User: The target is the transcription antiterminator LicT, from Bacillota.

Target sequence: MQIKKVLNNNVVVVETADQKEMIVMGRGIAFQKKTGDFIQEELIEKTFILETAALSEKLKELLSDIPLAHLRVADDIVQYAQEKLETDLKENIYLTLTDHVNFAISRYKKGFI

Starting binder sequence: NSKEKEELRQLFKDFFEALSPLVSEDDMKVFKEGFKIALIKLGFDEEFIEEEADKAFDEVFNN

Co-folded model of the target and the binder:
Amino acid sequence: MQIKKVLNNNVVVVETADQKEMIVMGRGIAFQKKTGDFIQEELIEKTFILETAALSEKLKELLSDIPLAHLRVADDIVQYAQEKLETDLKENIYLTLTDHVNFAISRYKKGFI
Amino acid sequence: NSKEKEELRQLFKDFFEALSPLVSEDDMKVFKEGFKIALIKLGFDEEFIEEEADKAFDEVFNN
Repeated sequence: MQIKKVLNNNVVVVETADQKEMIVMGRGIAFQKKTGDFIQEELIEKTFILETAALSEKLKELLSDIPLAHLRVADDIVQYAQEKLETDLKENIYLTLTDHVNFAISRYKKGFI
Repeated sequence: NSKEKEELRQLFKDFFEALSPLVSEDDMKVFKEGFKIALIKLGFDEEFIEEEADKAFDEVFNN
């Protein structure tokens, strides 16, 4: 998987062999990496397939500034809900959930992270 | 302390209010449990989480 864009040290956008964009998350996955480099697949913790251009841009903006710990909380909630509801969650639910989880935790833990 | 409990309740209320246009009340119960589990993993107080999440849910959906 080849890096298309670095969002932060822990989040990159990659292009797949079939020319689809994915967001790839892992602690330090972008360390000393830049566009055109290949990621270390053993560092991958989570991947998100980008299905629509509009939601992809909003998600990239959110993920650029989000702490990894807050992103992991959002991902855990999504995984739990998808398992219990036996369905995939729509991208707008994921985006809204992730944004509000990040905002809420940031307010609560202000000064501790 | 009571300040921490109030902040947790507001944290859950904000979460429920943000998702309420997109998620049914029944499905929201699943999101509530997922949020509790995730916060406990992060090191939040489990007793405060259990108590305040249910209070916040009732405040948003039962008013």

Advisor: All the structures and binding outcomes here are computational estimates, and none has been measured.

User: What happens if the binder goes from D to G at position 14 and F to A at position 48? D14 forms a salt bridge with target R107, while F48 has no lasting target contact.

Advisor: The pair is predicted to be tolerated. G14 only grazes target H100 and A48 stays off the interface, so the salt bridge seems dispensable. The starting sequence remains the working design.

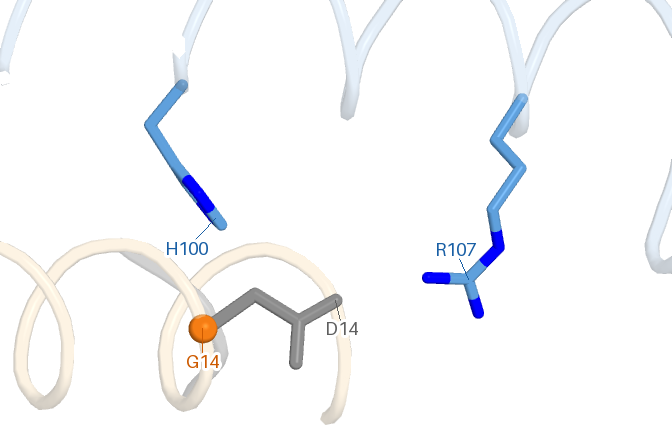
D to G at binder position 14 with target H100 and R107, showing the old side chain in gray, the new in orange and target residues in blue. Throughout, dashed lines are the polar contacts of just the one model drawn; the text counts only contacts that most of the models share.

User: What about D to A at position 27 and F to V at position 31? D27 touches target L85, and F31 sits among A81, L89, I93 and L97.

Advisor: These are predicted to be tolerated, and are not kept. A27 still meets target L85, while V31 makes only faint contacts. Binder V23 now reaches target I93, perhaps compensating.

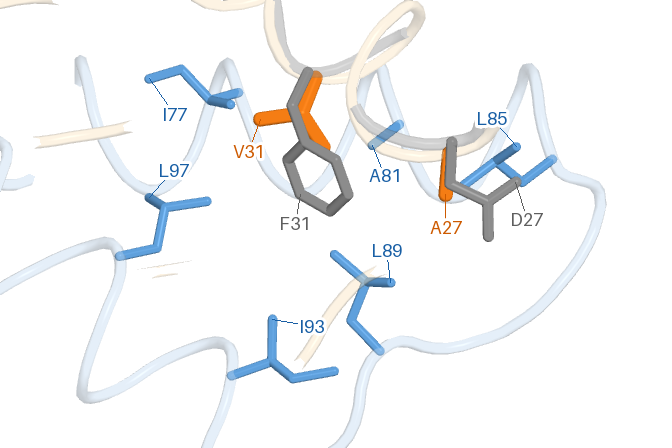
F to V at position 31 and D to A at 27, with target A81, L85, L89, I93 and L97.

User: And L to V at position 19 with F to Y at position 35? L19 lies against target T96 and L97, and F35 against V73 and I77.

Advisor: The prediction is neutral, so neither is retained. Y35 adds target V101 and a hydrogen bond to H100, but the shorter V19 nearly loses its partners. Gain and loss may cancel.

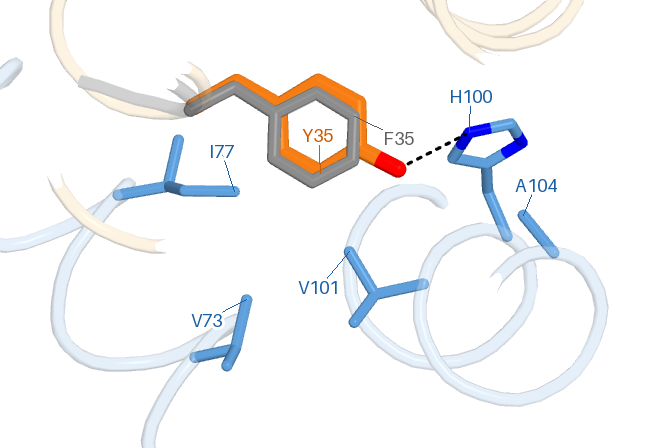
F to Y at position 35, with target V73, I77, H100 and V101.

User: How about V to I at position 30 and I to L at position 37? V30 touches target Y80, A81, K84 and L85, and I37 touches Y80.

Advisor: Both conservative mutations keep the same partners and together are predicted to be tolerated. The working design stays as it is.

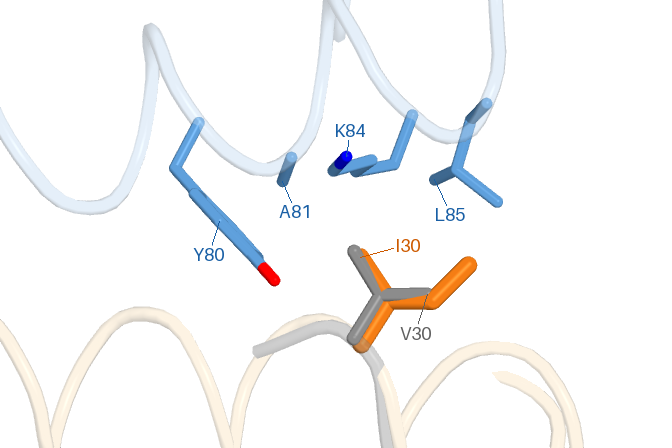
V to I at position 30, with target Y80, A81, K84 and L85.

User: Suppose we combine E to M at position 7, L to F at position 22 and E to K at position 46. E7 rests on target Y108, L22 on I93 and T96, and E46 has no stable partner.

Advisor: The set is predicted to be tolerated and is left aside. M7 adds target G111, F22 covers the same residues as leucine, and K46 stays unengaged. The larger ring apparently finds little extra to bury.

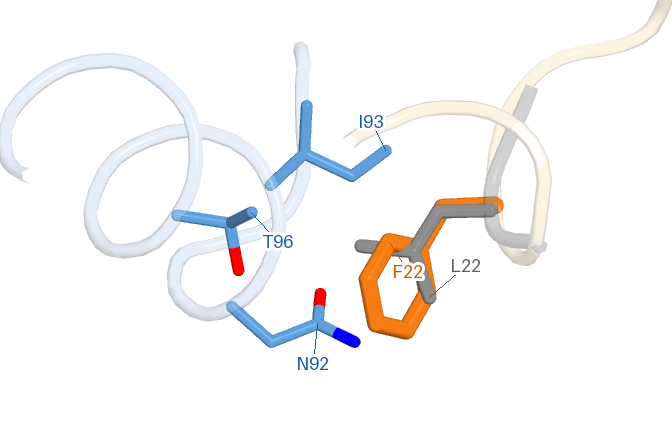
L to F at position 22, with target N92, I93 and T96.

User: What of F to L at position 15 and L to Y at position 39? F15 contacts target I77, L97 and V101, while L39 brushes I105.

Advisor: Little change is predicted, and the working design stands. L15 meets target H100 instead, and Y39 skims H100, V101 and A104. Binder F35 gains target L97, possibly covering for the lost ring.

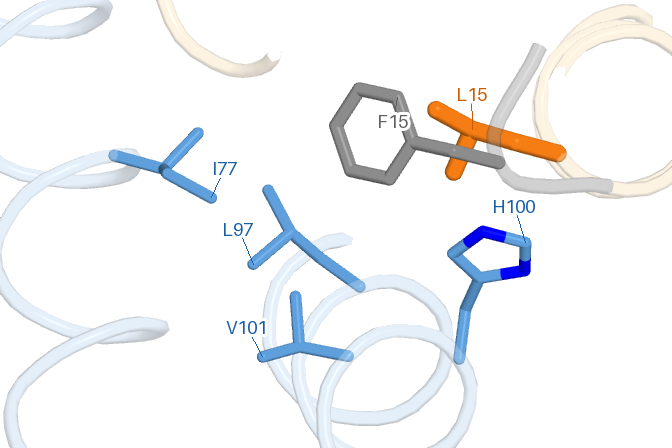
F to L at position 15, with target I77, L97, H100 and V101.

User: Take D to G at position 14, G to A at position 34 and F to Y at position 35. D14 pairs with target R107, G34 hardly reaches I77 and Y80, and F35 contacts V73 and I77.

Advisor: This is predicted to be advantageous and becomes the working design. A34 nestles against target I77 and Y80, and G14 gives up the salt bridge. Target H100 gains hydrogen bonds with binder Y35 and the L11 backbone. Alanine's methyl may fill a gap and steady the helix, though no design isolates its contribution.

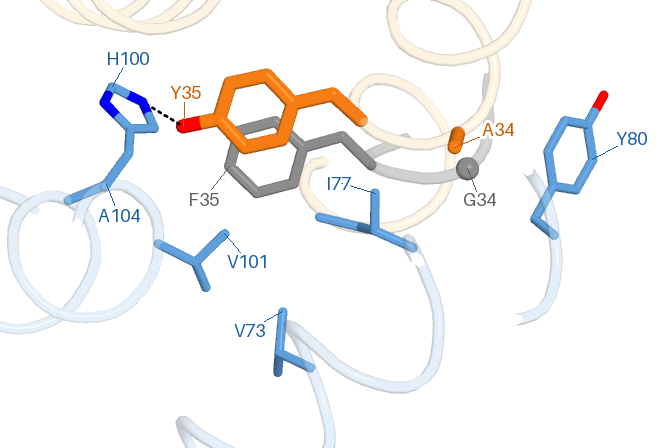
F to Y at position 35 and G to A at 34, with target I77, Y80 and H100.

User: On that background, what about E to M at position 7 and L to F at position 22? E7 touches target Y108, and L22 touches N92, I93 and T96.

Advisor: They are again predicted to be tolerated, and are not adopted. F22 keeps those partners and M7 only skims target Y108, so greater hydrophobicity seems to add little here.

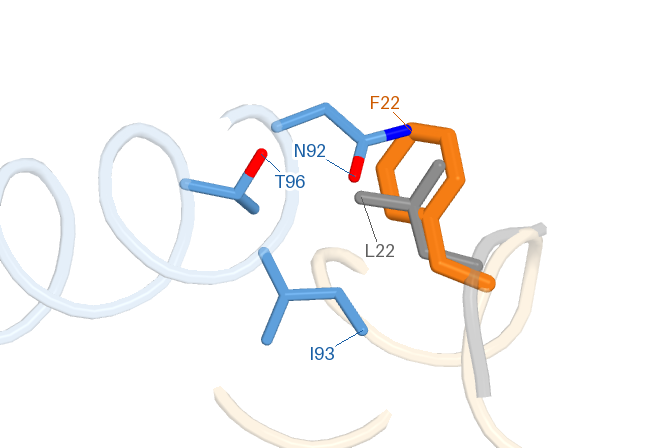
L to F at position 22, with target N92, I93 and T96.

User: What if those same mutations come with L to Y at position 42? L42 lies against target V73, I105 and F112.

Advisor: The result is predicted to be neutral, so nothing carries forward. Y42 keeps target V73 and I105 and hydrogen-bonds to K109, but binder Y35 loses its bond to target H100. That may be an even trade.

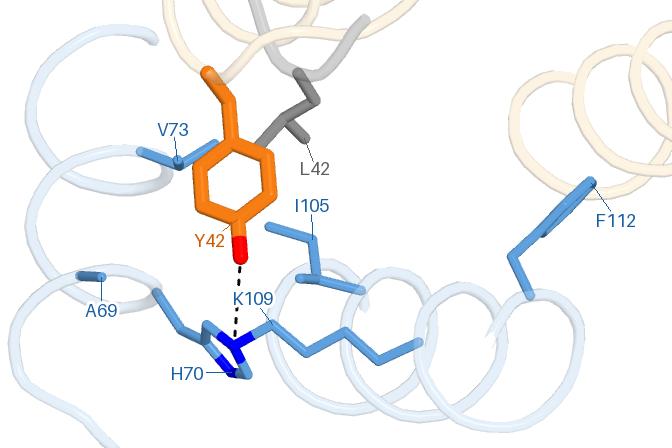
L to Y at position 42, with target V73, I105, K109 and F112.

User: And E to M at position 7 with F to L at position 44? E7 contacts target Y108, which F44 only brushes.

Advisor: This design is predicted to be tolerated and is not kept. Both new side chains meet target Y108, and M7 reaches F112. Binder L11 and L42 lose contacts, however, perhaps offsetting the gains.

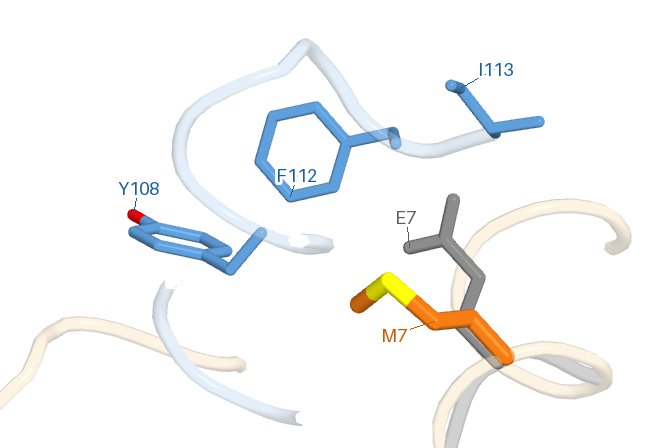
E to M at position 7, with target Y108, F112 and I113.

User: Consider A to I at position 18, L to F at position 19 and F to W at position 31. A18 grazes target T96, L19 rests on it, and F31 contacts A81, L85, L89, I93 and L97.

Advisor: The combination is predicted to be severely damaging and is dropped. I18 and F19 gain contacts, while W31 leaves target I93 and L97 for I77 and V78. Enlarging all three may overcrowd the interface, so more contacts need not mean a better fit.

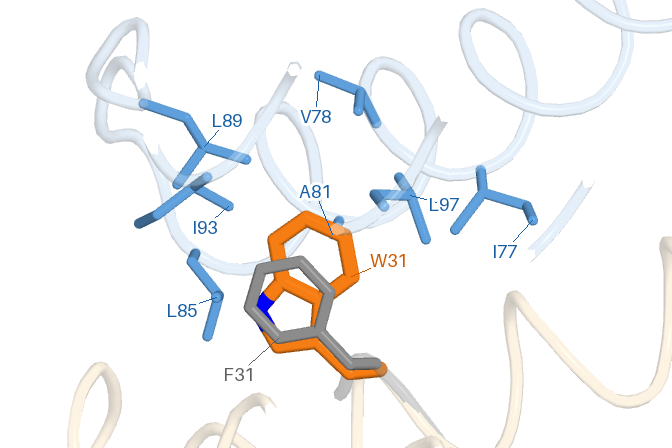
F to W at position 31, with target I77, V78, A81, I93 and L97.

User: How do E to D at position 7 and V to L at position 23 fare? E7 touches target Y108, and V23 touches I93.

Advisor: They are predicted to be tolerated, leaving the working design unchanged. Each keeps its partner, suggesting some latitude in side-chain length.

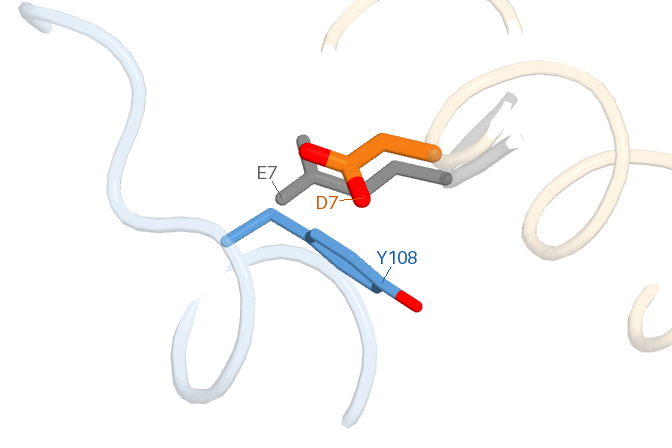
E to D at position 7, with target Y108.

User: What about F to H at position 31 and I to T at position 37? F31 occupies the target patch around L89, I93 and L97, and I37 leans on Y80.

Advisor: The pair is predicted to be highly damaging and is discarded. No reliable bound arrangement emerges, so new contacts cannot be described. Both mutations put polar groups against hydrophobic surface, a plausible cause.

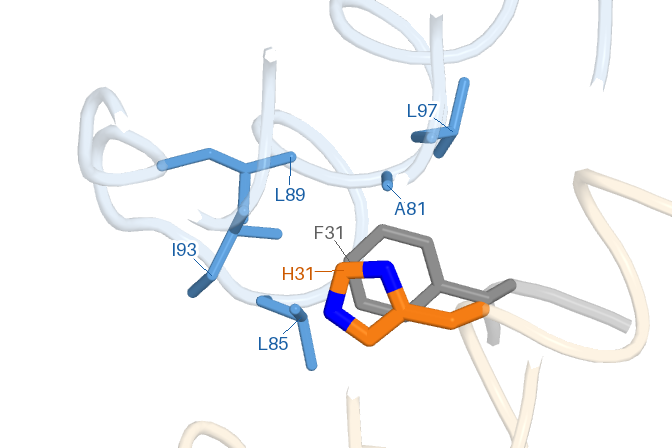
F to H at position 31, with target A81, L85, L89, I93 and L97.

User: Suppose we revisit V to I at position 30 and I to L at position 37. V30 still meets target Y80, A81, K84 and L85, and I37 meets Y80.

Advisor: Here they are predicted to be advantageous, and both join the working design. The partners are unchanged, so contacts alone do not explain the gain. Since the pair was neutral earlier, it may fit better with binder A34 also against target Y80.

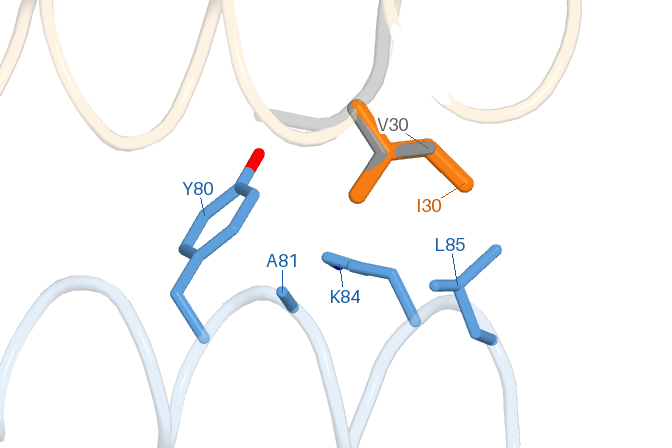
V to I at position 30, with target Y80, A81, K84 and L85.

User: What follows from E to G at position 7, D to H at position 27 and F to W at position 44? The old residues touch target Y108, L85 and K109, respectively.

Advisor: Severe damage is predicted, and none is retained. G7 leaves target Y108, H27 keeps L85, and W44 moves onto Y108 and F112. Binder L11 and L42 lose those same residues, so the bulky tryptophan may displace them, although glycine could also loosen the first helix.

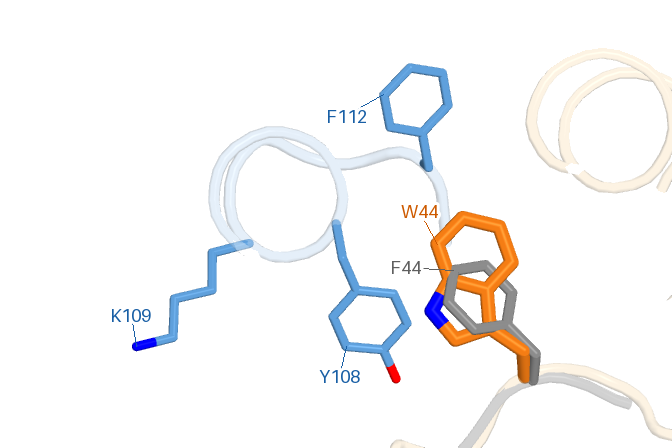
F to W at position 44, with target Y108, K109 and F112.

User: And E to L at position 7, F to L at position 31 and F to W at position 44? E7 contacts target Y108, F31 the patch around L89 and L97, and F44 contacts K109.

Advisor: This too is predicted to be strongly damaging and is set aside. L31 only grazes target A81 and L89, L7 and W44 both meet R107 and F112, and binder L11 loses its hydrogen bond. Valine was tolerated at 31 on the starting background, so shrinking that residue may not be the whole explanation.

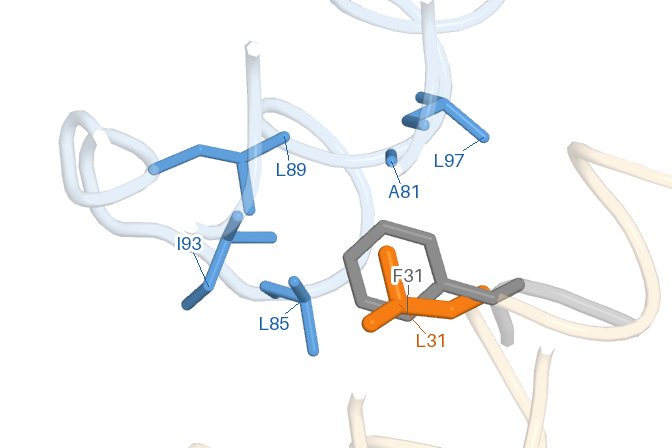
F to L at position 31, with target A81, L85, L89, I93 and L97.

User: How about A to S at position 18, Y to L at position 35 and L to D at position 42? A18 brushes target T96, Y35 touches I77 and hydrogen-bonds to H100, and L42 contacts V73, I105 and F112, its backbone bonding to K109.

Advisor: These are predicted to be very damaging and are not kept. S18 makes only light contact, and L35 loses target H100. D42 forms a salt bridge with target K109 but abandons I105 and F112. The charge pair probably cannot replace the lost packing.

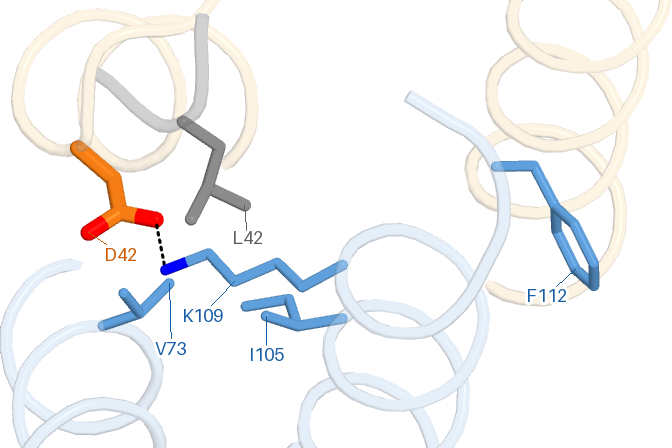
L to D at position 42, with target V73, I105, K109 and F112.

User: Take Q to E at position 10, G to E at position 14 and Y to L at position 35. Q10 skims target Y108, G14 skims H100, and Y35 engages I77 and H100.

Advisor: The design is predicted to be severely damaging and is dropped. E10 changes little, and E14 restores a salt bridge to target R107. But L35 hardly reaches target I77, and binder L11 and F15 also lose H100. Both designs with L35 suffer, suggesting that an aromatic ring matters there.

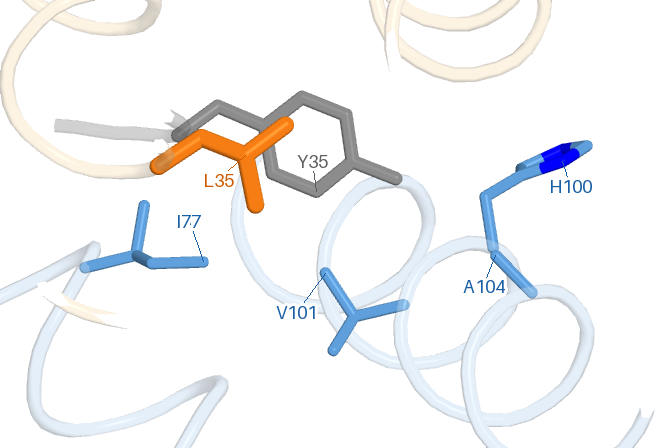
Y to L at position 35, with target I77, H100, V101 and A104.

User: What about L to M at position 19 and F to E at position 31? L19 touches target T96, and F31 touches A81, L85, L89, I93 and L97.

Advisor: The pair is predicted to be highly damaging, so the working design stands. M19 adds target I93, but E31 only brushes L89, and binder L22 loses contacts. A carboxylate likely suits this hydrophobic patch poorly.

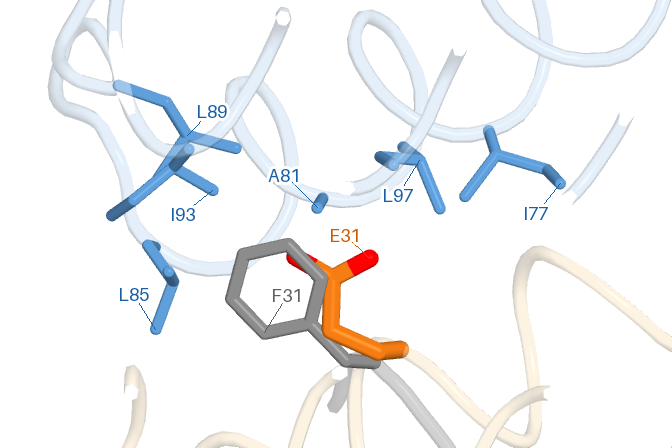
F to E at position 31, with target A81, L85, L89, I93 and L97.

User: Which design is best overall, and what does this target want?

Advisor: The best carries G14, I30, A34, Y35 and L37. It is predicted to bind far better than the start, with a confidently modelled interface.

Final sequence: NSKEKEELRQLFKGFFEALSPLVSEDDMKIFKEAYKLALIKLGFDEEFIEEEADKAFDEVFNN

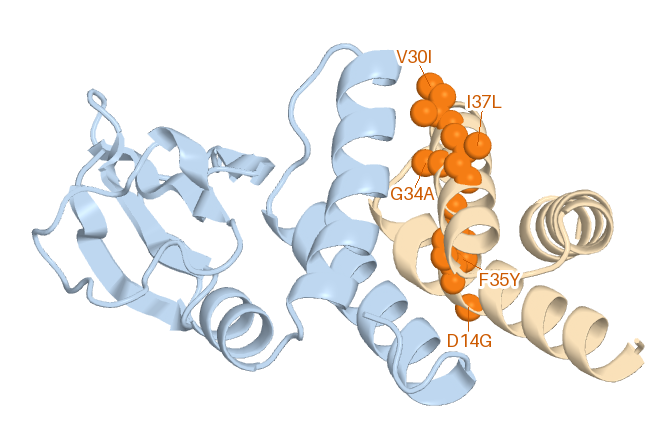
The final complex, with the target in pale blue, the binder in pale orange and side chains that differ from the start as orange spheres.

The predictions favor a largely hydrophobic face built on the binder's first two helices. Binder F31 covers the target patch of A81, L85, L89, I93 and L97, while aliphatic I30 and L37 and small A34 surround target Y80. Position 35 favors an aromatic residue, with tyrosine able to join the binder's L11 backbone in hydrogen bonding to target H100. Position 42 suits leucine or tyrosine against target V73 and I105. Binder positions 7, 22 and 23 allow some variation.

The predictions disfavor polar or charged residues at binder positions 31 and 42, leucine at 35, tryptophan at 44, and enlarging 18, 19 and 31 together, though each warning comes from combined mutations. Salt bridges to target R107 or K109 appear to be poor substitutes for close hydrophobic packing.